# Reading a nanobody interface, one mutation at a time

A glutamate at the start of a β-strand, with another glutamate beside it, marks this site on a putative quinol monooxygenase from Vibrio. The site also takes in a neighbouring helix, offering a nanobody charges, backbone groups and hydrophobic side chains. All structures and binding effects here come from computation rather than experiment.

Target sequence: MSEKTLTCVAVFAAREGKAQQLKEILDNLVIHTRKEPGCLSYEVFTSTENNQRFLVNELYKSKADFEYHSNTPYLKALQRELPKLAEEADIRTY

Starting nanobody: QVQLVESGGGLVQAEGSLRLSCLVSGDTSSNDEMGWYRQAPGKQREFVARIKNILNFKYADSVRGRFTISKDNSKKTLYLQMGSLQPEDTAVYYCRLDSRTTYWGQGTQVTVSS

This is the structural model for those sequences.
Amino acid sequence: MSEKTLTCVAVFAAREGKAQQLKEILDNLVIHTRKEPGCLSYEVFTSTENNQRFLVNELYKSKADFEYHSNTPYLKALQRELPKLAEEADIRTY
Amino acid sequence: QVQLVESGGGLVQAEGSLRLSCLVSGDTSSNDEMGWYRQAPGKQREFVARIKNILNFKYADSVRGRFTISKDNSKKTLYLQMGSLQPEDTAVYYCRLDSRTTYWGQGTQVTVSS
């Protein structure tokens, strides 16, 4: 019985004029995601070289906990807004 | 085998719009990454946009705010909605699919007149 933690790194680049709105959505995700029993850490960073770029560093107890996160209503809400707010999204797990 | 067939190109006036389609046939996954590239005469083929899914996409700087890439998995079709077209957008546009190997379409000509 082997449970391996899962790291997720998401990078987003906001469309021109949309950085504040995108950040507000990401900040809301922080609040909800940190309440998940399987979330070990969840933190949003802004690039010092480009205030339109954000990185979200995420750690989960297991792949199953990440899959739980992926199906939450607040992540589905991000998916609806993301095409309107971002010109790039790149989500990778490790 | 996988085939990609582009359509929707043509002649349009500056500031106009076009919608390109790329129909995919053959054995592919809905999670395969797809994209659009373009090549103007005398220039190298350049990246325009790519998408794997609604959470993994990217646009080239030269087209941001003007172009939108999307997939319709039920129709096995990749789209590029092009708005605010300028003469500099004139090129042959190629559909690309990355599966076990890379597939390219034969291209569709977009010409933007001033």

Residues are numbered sequentially along each chain, without an antibody numbering scheme. The starting nanobody lays its CDR2 loop along the target strand from Glu87 to Ile91 and touches the helix at Gln79 and Leu82. Each trial is compared with the baseline, the best design so far. Mutations are always in the binder.

## Trial 1

Problem: What does Asn56Lys do in CDR2?

Solution: It is predicted to diminish binding. Asn56 hydrogen-bonds to the backbone of target Ile91. The lysine variant cannot be placed reliably on the target, so the cause is unclear, and the baseline stands.

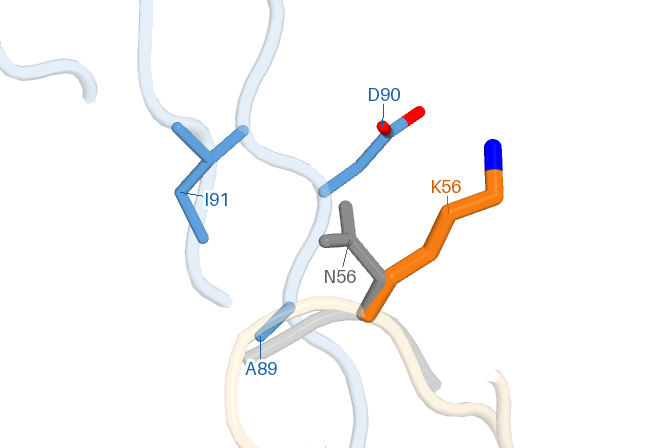
Asn56Lys near target Ala89, Asp90 and Ile91, with the old side chain gray, the new one orange and target residues blue. Dashes in these pictures mark polar contacts in a single prediction; the description keeps to bonds found in a majority of the models.

## Trial 2

Problem: How does Tyr59Asn, further along CDR2, fare?

Solution: A large boost in binding is predicted, making this the baseline. Both residues pair backbone to backbone with target Glu87, but where tyrosine rests against the glutamate, asparagine adds a hydrogen bond.

The binder's framework also engages differently. Gly65 now hydrogen-bonds to Glu87, and Phe67 and Thr68 to target Arg15. Binder Arg64 loses its salt bridge to Glu87, while binder Asp61 no longer crowds that like charge. The smaller side chain probably lets the framework settle against the target.

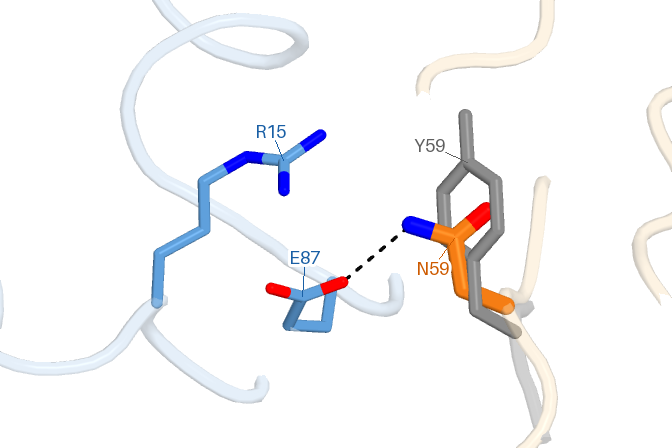
Tyr59Asn beside target Arg15 and Glu87.

## Trial 3

Problem: What follows from Asp32Val in CDR1 together with Ile54Pro in CDR2?

Solution: The pair is predicted to boost binding, and both mutations carry forward. Neither residue at position 32 touches the target consistently. Pro54 keeps the isoleucine's contact with target Gln79 but loses Pro83, while binder Leu55 gains target Leu75 and Leu78. Proline may stiffen the loop usefully, though neither mutation can be credited alone.

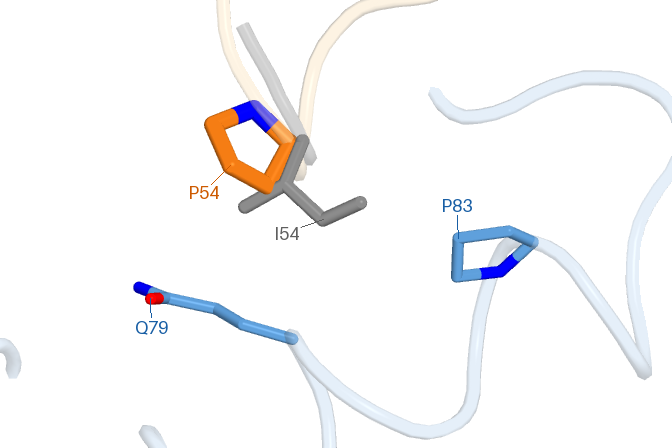
Ile54Pro beside target Gln79 and Pro83.

## Trial 4

Problem: What happens with Asn59Tyr on this baseline?

Solution: The reversal is predicted to diminish binding sharply and is dropped. Packing replaces the extra hydrogen bond to target Glu87, and binder Asp61 again approaches that negative charge. Binder Gly65 and Phe67 lose their hydrogen bonds, and Leu55 leaves target Leu75.

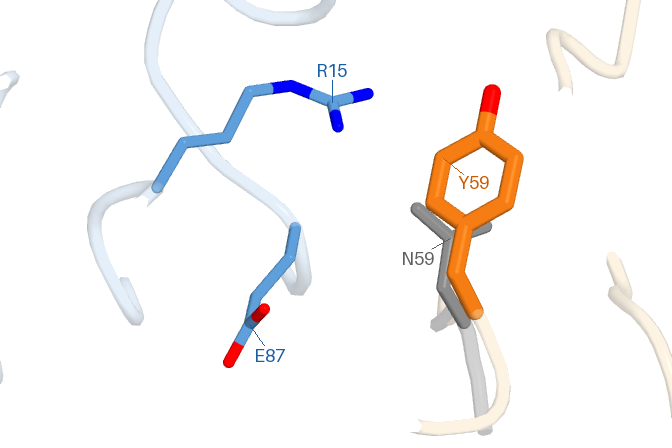
Asn59Tyr beside target Arg15 and Glu87.

## Trial 5

Problem: What does Asn56Lys do now?

Solution: This time it is predicted to boost binding, and it joins the baseline. Lysine keeps the hydrogen bond to the target's Ile91 backbone and adds a salt bridge to Asp90, despite the positive Arg92 nearby. Binder Leu55 trades target Leu75 and Leu78 for backbone hydrogen bonds with Asp90 and Ile91.

The mutations adopted since Trial 1 may position the loop so that lysine can reach its partner. A mutation's value depends on its background.

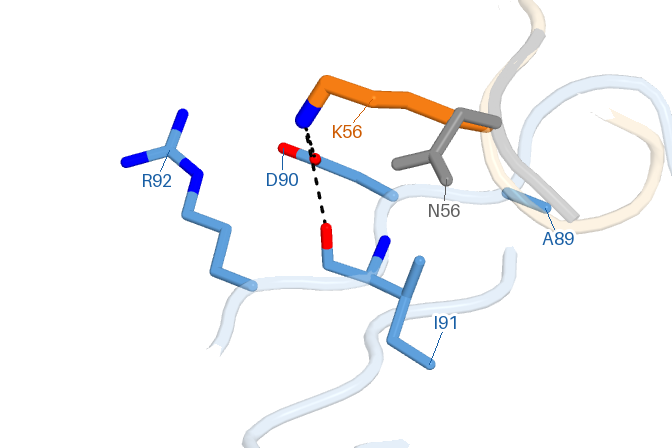
Asn56Lys beside target Ala89, Asp90, Ile91 and Arg92.

## Trial 6

Problem: How does CDR2 respond to Leu55Gly with Phe57Lys?

Solution: Predicted binding diminishes greatly, so neither is kept. In the baseline, Leu55 lies against target Gln79 and Ile91, and Phe57 against Leu82 and the stretch from Ala86 to Ala89. The variant has no dependable pose, plausibly because two hydrophobic side chains disappear at once.

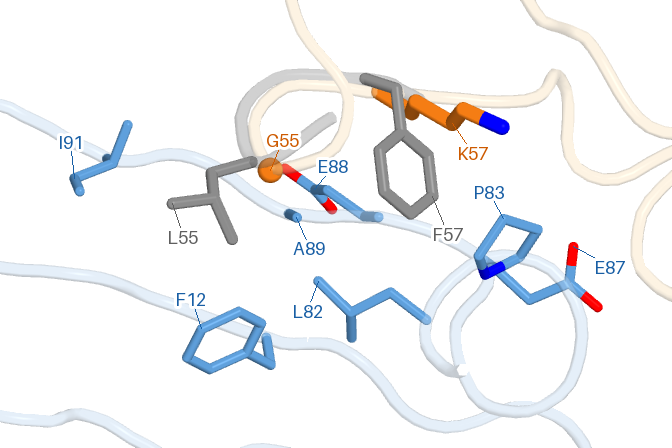
Leu55Gly and Phe57Lys laid onto the baseline pose, near target Phe12, Leu82, Ala89 and Ile91.

## Trial 7

Problem: What about Leu55Glu with Lys56Asp?

Solution: These are predicted to diminish binding severely, and the baseline holds. The variant's placement is uncertain. In the old pose, one acid would replace the leucine against target Ile91, and the other would turn the salt bridge with target Asp90 into a likely repulsion.

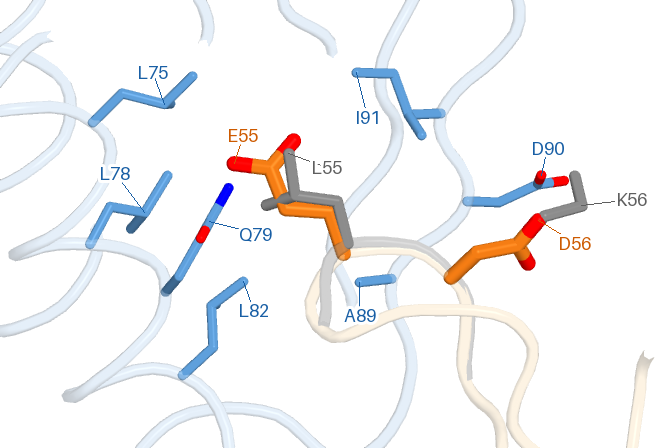
Leu55Glu and Lys56Asp laid onto the baseline pose, near target Gln79, Asp90 and Ile91.

## Trial 8

Problem: What comes of Lys58Leu with Asn59Thr?

Solution: Binding is predicted to diminish steeply, and both are discarded. Leucine rests on target Glu88 as lysine does, but without a complementary charge. Threonine keeps the backbone pairing with target Glu87, yet its side chain bonds to that residue's backbone instead of its carboxylate. Either change could be responsible.

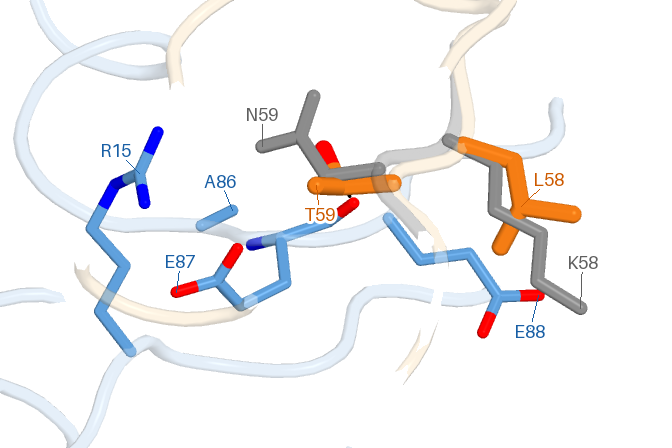
Lys58Leu and Asn59Thr near target Arg15, Glu87 and Glu88.

## Trial 9

Problem: What is the effect of Leu55Ala alone?

Solution: It is predicted to diminish binding greatly and is set aside. Alanine still touches target Ile91, but loses Gln79 and the backbone hydrogen bonds with Asp90 and Ile91. Leucine's bulk seems to brace the loop between helix and strand.

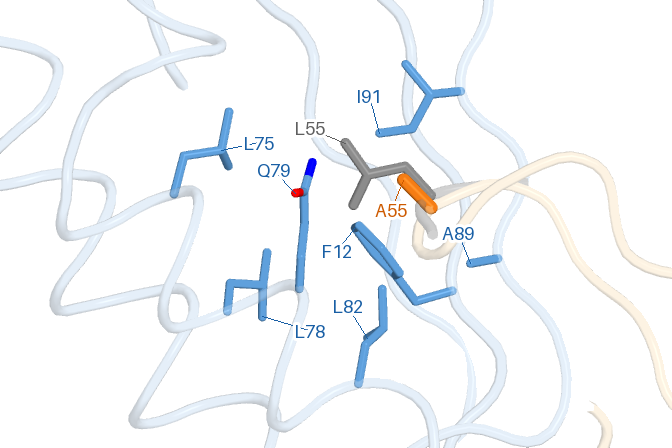
Leu55Ala near target Gln79, Leu82 and Ile91.

## Trial 10

Problem: How does Phe57Ile compare with the baseline?

Solution: The prediction is for much diminished binding, so phenylalanine stays. It spans target Leu82 and Ala86 through Ala89, pairing its backbone with Ala89, whereas the isoleucine variant finds no convincing pose. Hydrophobicity alone appears insufficient, and the broad, flat ring may matter.

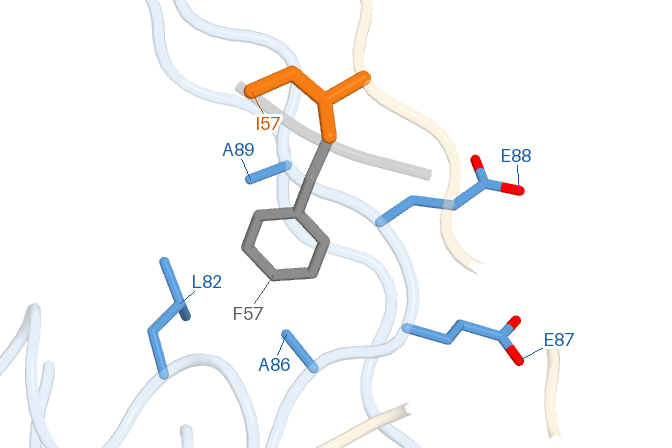
Phe57Ile near target Leu82, Ala86, Glu88 and Ala89.

## Trial 11

Problem: With Lys56 in place, what does Asn59Tyr do?

Solution: Again it is predicted to diminish binding sharply and is rejected. Tyrosine merely packs where asparagine's side chain bonds to target Glu87. Binder Arg64 regains its salt bridge, which apparently cannot offset that loss and the broken hydrogen bonds of binder Gly65, Phe67 and Thr68.

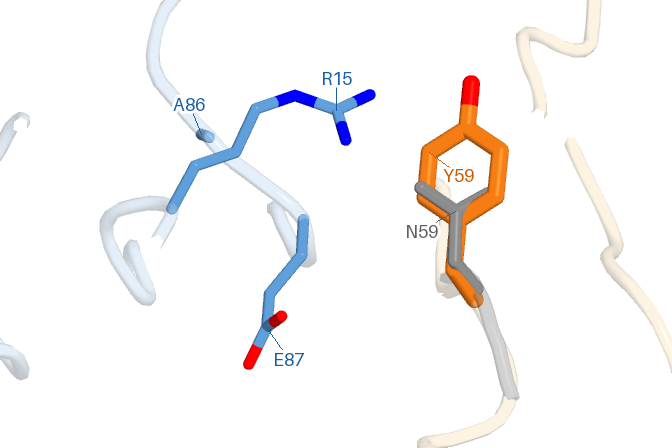
Asn59Tyr near target Arg15, Ala86 and Glu87.

## Trial 12

Problem: What changes with Asn59Gln?

Solution: Predicted binding diminishes markedly, and the baseline remains. Glutamine only grazes target Arg15 and Glu87, losing asparagine's hydrogen bonds, and binder Phe67 lets go of Arg15. The amide is the same, so the extra methylene probably spoils the fit.

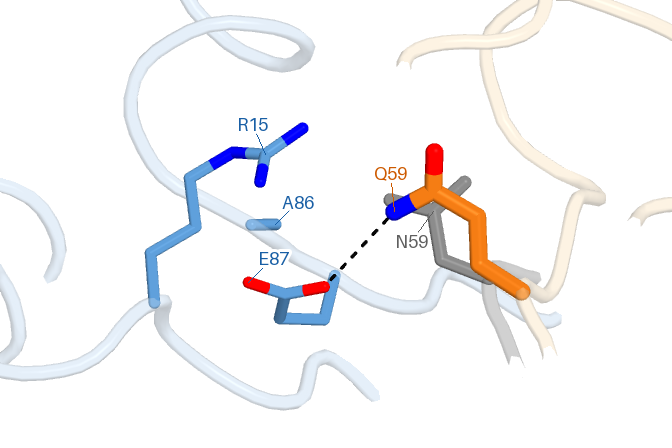
Asn59Gln near target Arg15, Ala86 and Glu87.

## Trial 13

Problem: Where do Pro54Val and Phe57Leu lead?

Solution: Together they are predicted to diminish binding heavily, and neither is adopted. They replace the proline against target Gln79 and the ring against target Leu82, leaving no trustworthy pose. This fits a need for the ring, although valine may contribute.

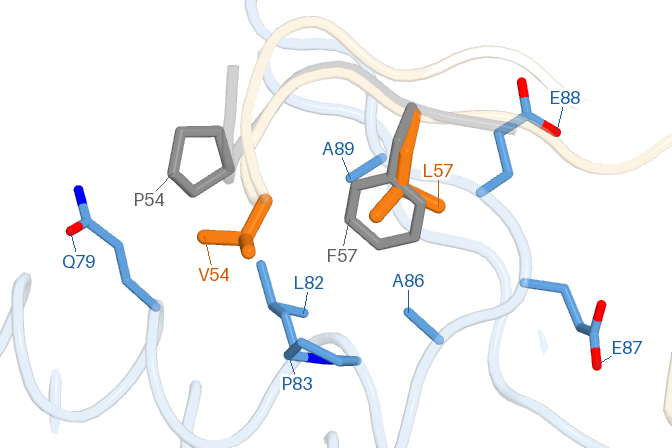
Pro54Val and Phe57Leu near target Gln79, Leu82 and Ala89.

## Trial 14

Problem: How does Asn59Phe perform?

Solution: It is predicted to diminish binding substantially, so asparagine stays. Phenylalanine keeps the backbone pairing and lies against target Glu87, but its ring cannot donate a conventional hydrogen bond. Binder Thr68 also loses its bond to target Arg15.

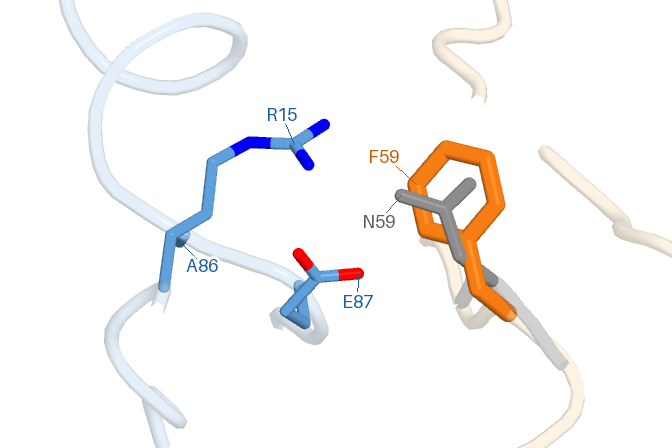
Asn59Phe near target Arg15, Ala86 and Glu87.

## Trial 15

Problem: What results from Phe57Asn with Lys58Arg?

Solution: Greatly diminished binding is predicted, and the baseline is unchanged. The variant cannot be positioned with confidence. Arginine preserves the positive charge beside target Glu88, so losing the ring against target Leu82 is the likelier cause, though the pair cannot settle this.

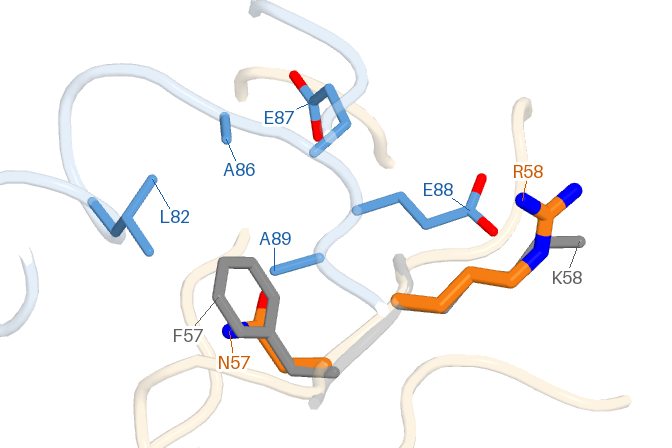
Phe57Asn and Lys58Arg laid onto the baseline pose, near target Leu82, Glu88 and Ala89.

## Trial 16

Problem: What does Asn53Thr do in CDR2?

Solution: It is predicted to leave binding essentially unchanged and is not adopted. Asparagine only brushes target Ile91, and threonine makes no lasting contact, so little seems at stake here.

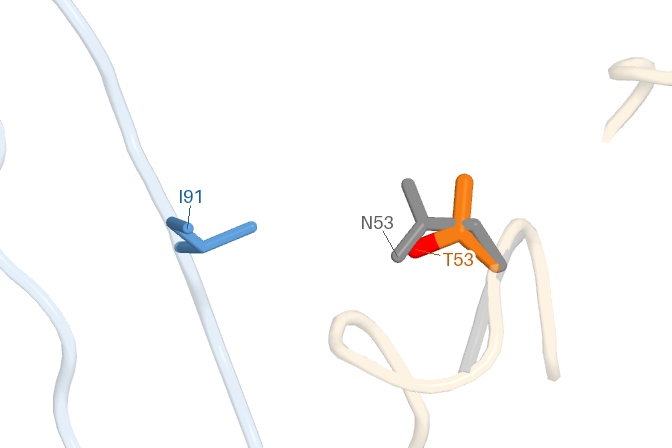
Asn53Thr near target Ile91.

## What this target wants

The best design comes from Trial 5. It carries Asp32Val, Ile54Pro, Asn56Lys and Tyr59Asn, has a confidently modelled interface, and is predicted to bind far better than the start.

Final nanobody: QVQLVESGGGLVQAEGSLRLSCLVSGDTSSNVEMGWYRQAPGKQREFVARIKNPLKFKNADSVRGRFTISKDNSKKTLYLQMGSLQPEDTAVYYCRLDSRTTYWGQGTQVTVSS

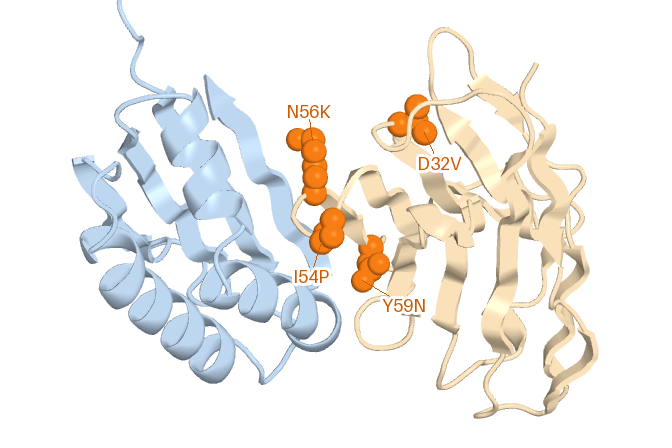
The final complex, with the target pale blue, the binder pale orange and side chains that differ from the start as orange spheres.

The predictions favor a CDR2 that pairs with the target strand through the backbones of binder positions 55, 57 and 59. They favor leucine's bulk at 55, against target Gln79 and Ile91, and phenylalanine's ring at 57, against Leu82 and Ala89. At 59 they favor asparagine, whose short amide bonds to target Glu87 and seems to let the framework reach Glu87 and Arg15.

Lysine at 56 suits target Asp90, but only with the earlier mutations in place. Val32 and Pro54 are supported only as a pair, and Lys58 is never tested alone.

The predictions argue against shrinking Leu55, replacing Phe57 even with another hydrophobic residue, putting acids at both 55 and 56, and placing a longer or aromatic side chain at 59.